The target is a WXG100 family type VII secretion target from Mycobacteroides.

Target sequence: MGDYKFDINGMDPNARSDAADAASKIVHMSENAGHIQAADMLRARDHFDAALRQWGEPPSMEGWGDLPTGQDVSKQYQQSHQVTRGLLTSMRATCQQLADHFLAMEMLYLNTEERNGRRINPYKDGTTTVGY

Starting minibinder: MRRSTISFLENYERNLDRQLEQIEELEEFIEDAGGSRVLRRMFRKQLRFIEKLHELLSELIAAVKRYARSDDPDTRDEVEDARDELRDFLEGRR

No experiment stands behind the structures or binding outcomes here; all are predictions.

## Q19L, L26W and Y67I

What do the binder swaps Q19L, L26W and Y67I do to binding? Predicted binding becomes much weaker. Originally, Q19 and L26 in helix 1 rest against target W55 and H47/F48 respectively, and Y67 in helix 2 meets target P68. The variant cannot be placed reliably, so no single swap can be blamed. The starting design remains the parent sequence.

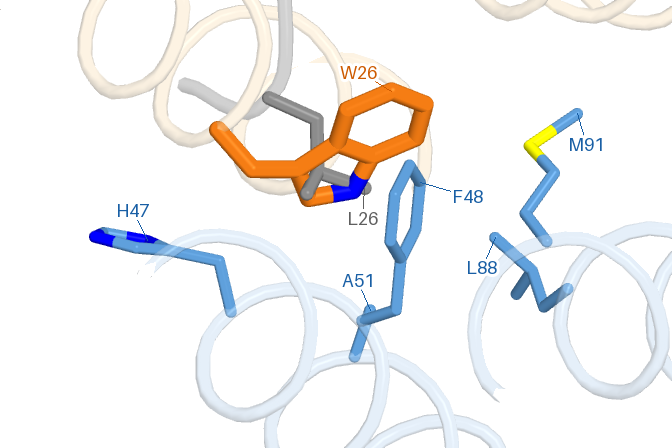
L26W overlaid on the parent's pose near target H47, F48 and M91, with the old side chain gray, the new one orange and target residues blue. The close-ups each come from a single predicted structure, whose polar contacts are dashed; the discussion ignores those that don't recur across predictions.

## R2K and Q46I

Is the effect of R2K and Q46I on affinity positive, negative or null? Strongly negative, by prediction. The parent's loop residue R2 forms a salt bridge with target D66, and its Q46 in helix 2 lies against target M91. Lysine keeps the charge, but the variant's pose is too uncertain to explain the loss. Both swaps are dropped.

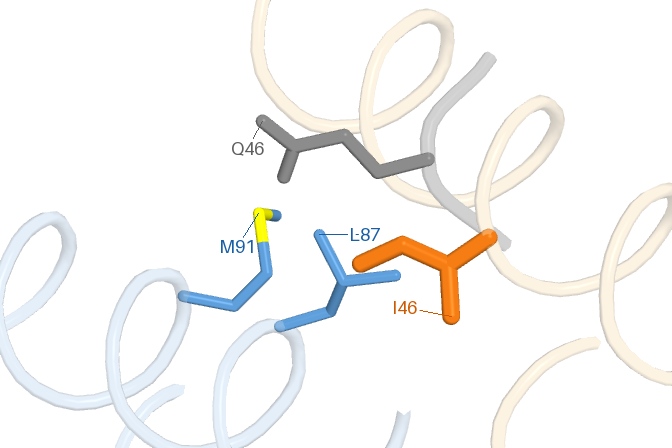
Q46I beside target L87 and M91.

## S36N and L86Y

Do S36N and L86Y make the binder stick better? Yes, predicted binding improves greatly. Loop residue S36 has no stable partner, whereas N36 hydrogen-bonds to target Q37 and D40. In helix 3, Y86 keeps leucine's contact with target Q76 and adds hydrogen bonds to the target backbone at Q76 and S80. Both longer side chains bring polar groups within reach of partners, so either may contribute. This variant becomes the parent sequence.

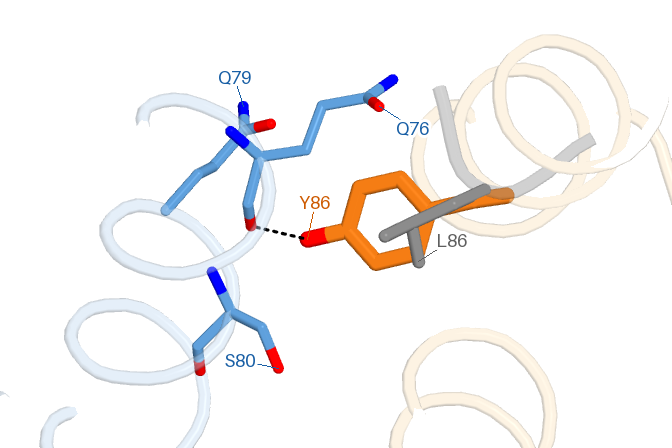
L86Y beside target Q76, Q79 and S80.

## Y12K and F29N

Will the target be bound less tightly after Y12K and F29N? Yes, far less tightly in the prediction. In helix 1, Y12 nestles against target P59, W64 and Y77 and hydrogen-bonds to W64 and the S60 backbone, while binder F29 covers target A44 and H47. The variant shifts, putting K12 against target T94 and Q97. Losing two aromatic rings may unseat the helix. The parent sequence stays.

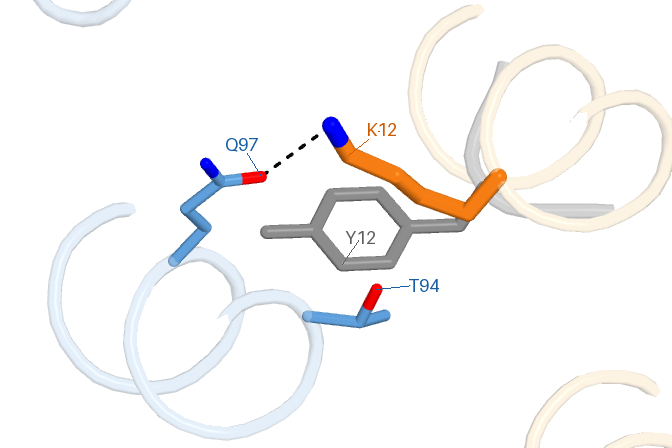
Y12K near target T94 and Q97, with the parent overlaid on the variant's pose.

## F8Q and E80P

What consequence do F8Q and E80P have? Modelled binding weakens. F8 in helix 1 lies against target E62, G63 and W64, which glutamine only grazes. In helix 3, P80 loses glutamate's faint contact with target T69, and proline may also distort the helix. Either swap could be responsible, and neither is kept.

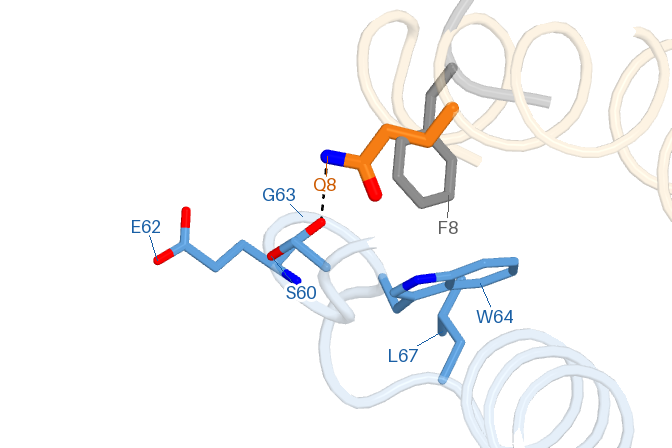
F8Q beside target E62, G63 and W64.

## T5D, F49Y and I61A

Do T5D, F49Y and I61A raise affinity, lower it or leave it alone? They lower predicted affinity sharply. In helix 1, T5 touches target L67, whereas D5 sits near the like charge of target D66. In helix 2, A61 loses isoleucine's contact with target W64, while Y49 still meets target L87. Repulsion and lost packing are plausible causes, and the variant is set aside.

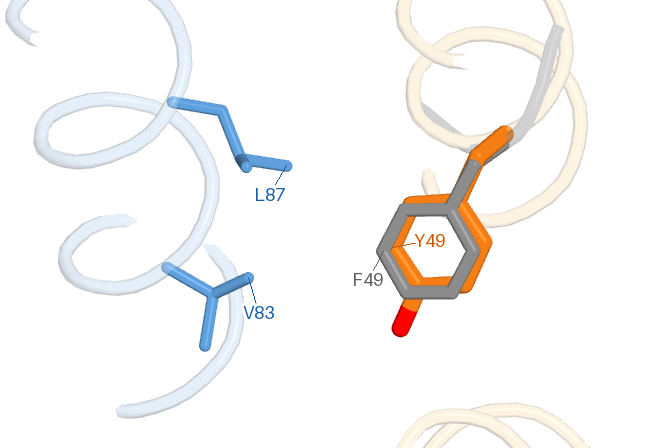
F49Y beside target V83 and L87.

## M1Y, F29Q and L57I

Does the binder hold on better with M1Y, F29Q and L57I? No, predicted binding is much worse. The parent's terminal M1 brushes target D66, its F29 covers target A44 and H47, and its L57 in helix 2 meets target Y77. No dependable pose emerges for the variant, leaving the cause open. The parent sequence is unchanged.

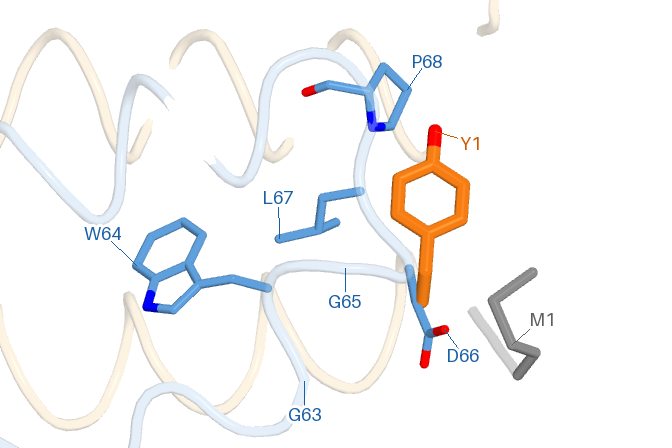
M1Y overlaid on the parent's pose near target D66, L67 and P68.

## L16N, Q22I and F29Y

Will L16N, Q22I and F29Y loosen the binder's grip? No, it is predicted to tighten. All three lie in helix 1. I22 gives up a hydrogen bond to target Q54 but packs against A51 as well as Q54 and W55, a patch that may suit a nonpolar side chain. Binder Y29 keeps a ring on target A44 and H47, while N16 retains little of leucine's contact with target Y77. The credit cannot be divided, and all three enter the parent sequence.

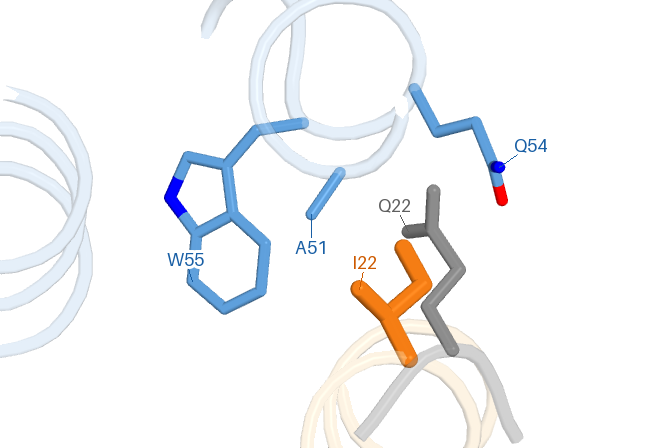
Q22I beside target A51, Q54 and W55.

## Y29H and I50V

What happens to binding with Y29H and I50V? It becomes much weaker in the prediction. Both side chains shrink: H29 in helix 1 keeps target H47 but loses A44, and V50 in helix 2 keeps target T84 but loses L87. Reduced nonpolar coverage is a likely explanation. Neither swap is carried forward.

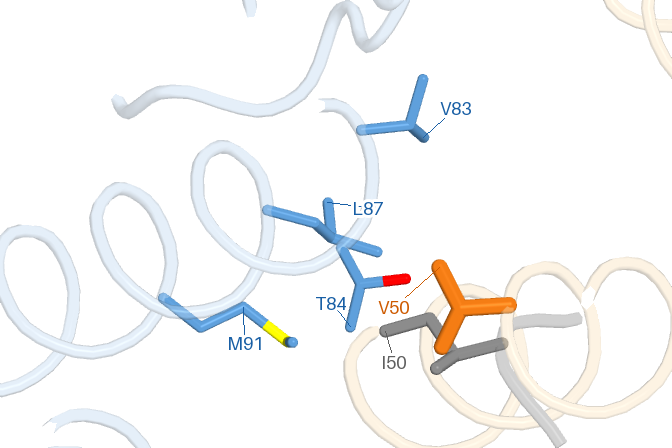
I50V beside target V83, T84, L87 and M91.

## L39K and Y86V

Is the effect of L39K and Y86V positive, negative or null? Negative for computed affinity. L39 in helix 2 sits against target M41 and A44, whereas lysine leaves them and only skims target L98. Binder V86 still touches target Q76 but lacks tyrosine's hydrogen bonds. Both losses may matter, and the parent sequence stands.

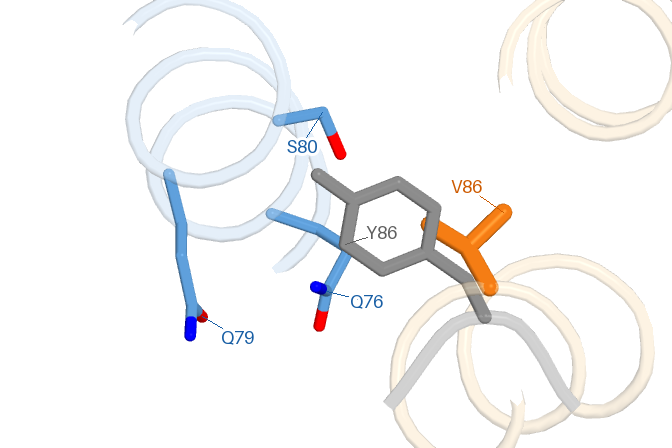
Y86V beside target Q76, Q79 and S80.

## I23R and N36K

Do I23R and N36K help the binder stick? No, expected binding is far worse. In helix 1, I23 leans on target W55, while arginine finds no lasting partner. In the loop, K36 trades hydrogen bonds with target Q37 and D40 for a salt bridge to D40. That charge pair apparently cannot offset the losses, and both swaps are discarded.

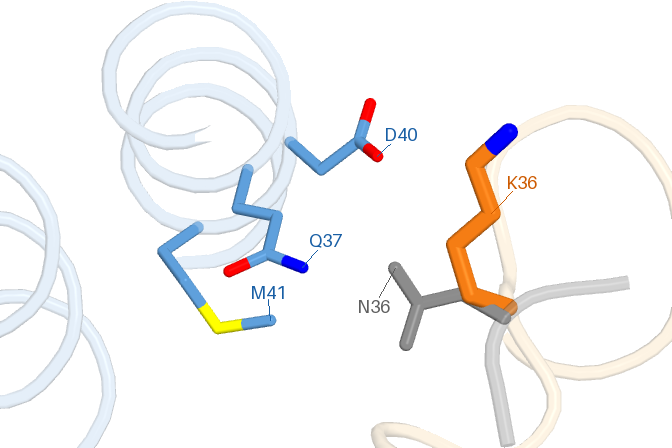
N36K beside target Q37, D40 and M41.

## F43M and R87K

Is the target held less tightly after F43M and R87K? Yes, much less tightly, as modelled. F43 in helix 2 fits among target F48, M91, T94 and C95; methionine loses T94, and binder N36 also loses its hydrogen bonds. Position 87 in helix 3 only grazes target Q76 either way. The missing ring is the likelier cause, though it is not tested alone. The parent sequence stays.

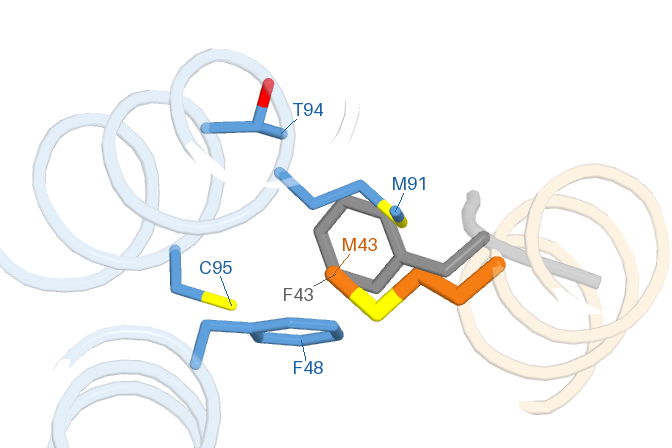
F43M among target F48, M91, T94 and C95.

## T5W, I23F and R83Q

How does binding respond to T5W, I23F and R83Q? It is predicted to weaken. The larger helix 1 residues touch more, W5 adding target D66 and P68, and F23 adding target T84. In helix 3, Q83 hydrogen-bonds to target Q76 but loses arginine's salt bridge with target D72. The added contact may not repay that loss, and the variant is dropped.

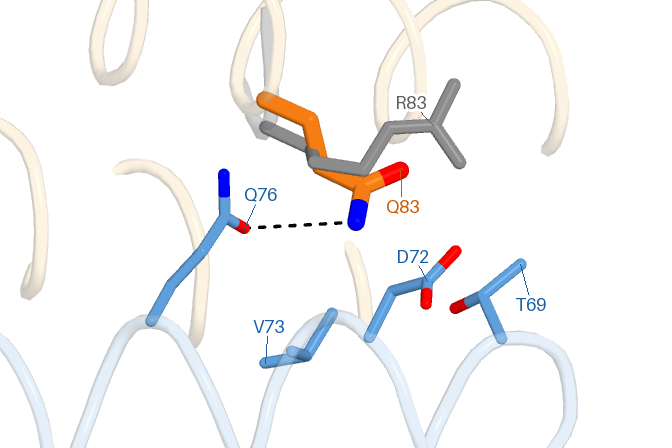
R83Q beside target D72, V73 and Q76.

## D17E, R83L and Y86I

Does affinity rise, fall or hold with D17E, R83L and Y86I? Predicted affinity falls steeply. Position 17 in helix 1 has no stable contact before or after. The binder adopts a different pose, with L83 on target D40, R43 and A44 and I86 on target H47. Removing helix 3's polar links to target D72, Q76 and S80 may allow this rearrangement. None of the swaps is kept.

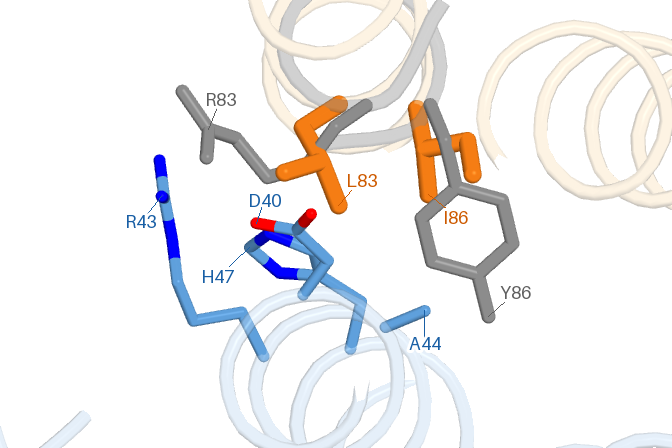
R83L and Y86I near target D40, R43, A44 and H47, with the parent overlaid on the variant's pose.

## F8K and M42R

Do F8K and M42R make the binder stick better? Yes, modelled binding improves. K8 in helix 1 stays against target G63 and W64 and adds a hydrogen bond to the G63 backbone, perhaps because lysine combines a long nonpolar stem with a donor tip. Binder L9 and Y12 also reach target V73, and Y12 bonds to target S74. In helix 2, R42 gives up methionine's contacts with target A15 and L98 and only brushes T94. Neither swap is isolated, and both join the parent sequence.

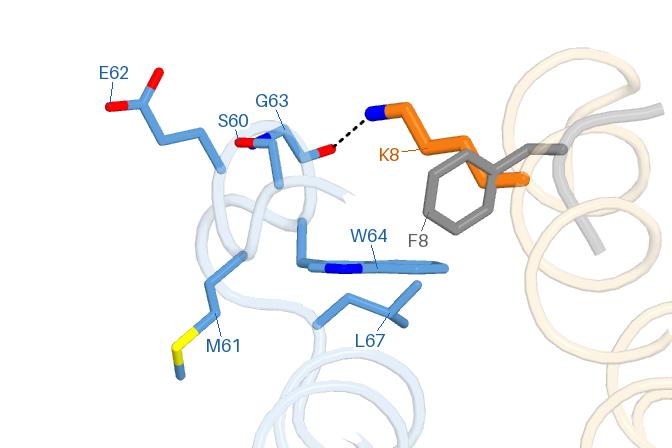
F8K beside target E62, G63 and W64.

## S4E, L39K and Q46I

Will the target be bound less tightly after S4E, L39K and Q46I? Yes, less tightly by prediction. Position 4 in helix 1 has no steady partner either way. In helix 2, I46 adds target L87 to its M91 contact, but K39 again abandons target M41 and A44 for L98, and binder N36 loses its hydrogen bonds. A charge at 39 may unsettle this region. The parent sequence is retained.

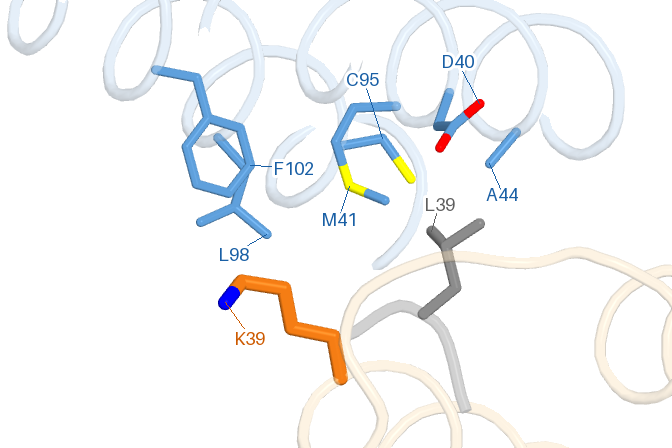
L39K near target M41, A44 and L98.

## What the target wants

The best design carries F8K, L16N, Q22I, F29Y, S36N, M42R and L86Y, and is predicted to bind far better than the start, with a confidently modelled interface.

Final sequence: MRRSTISKLENYERNNDRQLEIIEELEEYIEDAGGNRVLRRRFRKQLRFIEKLHELLSELIAAVKRYARSDDPDTRDEVEDARDEYRDFLEGRR

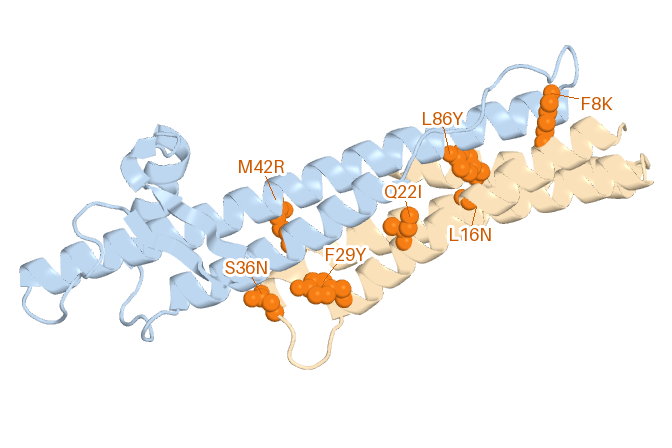
The final complex, with the target pale blue, the binder pale orange and side chains that differ from the start as orange spheres.

The predictions favor a nonpolar binder face: I22 and I23 on target W55, L26 on target F48, L39 on target M41, and I50 on target T84 and L87. They favor large aromatic rings at binder positions 12, 29 and 43. Around this face they favor polar links, from K8 to the target's G63 backbone, N36 to target Q37 and D40, R83 to target D72, and Y86 to target Q76 and S80.

Because the swaps come in groups, each preference is an inference. With that caution, the predictions argue against positive charge at binder positions 12, 23, 36 and 39, an acid at 5, isoleucine at 46, smaller side chains at 29, 43 and 50, and removing the salt bridge at 83 or the hydrogen bonds at 86.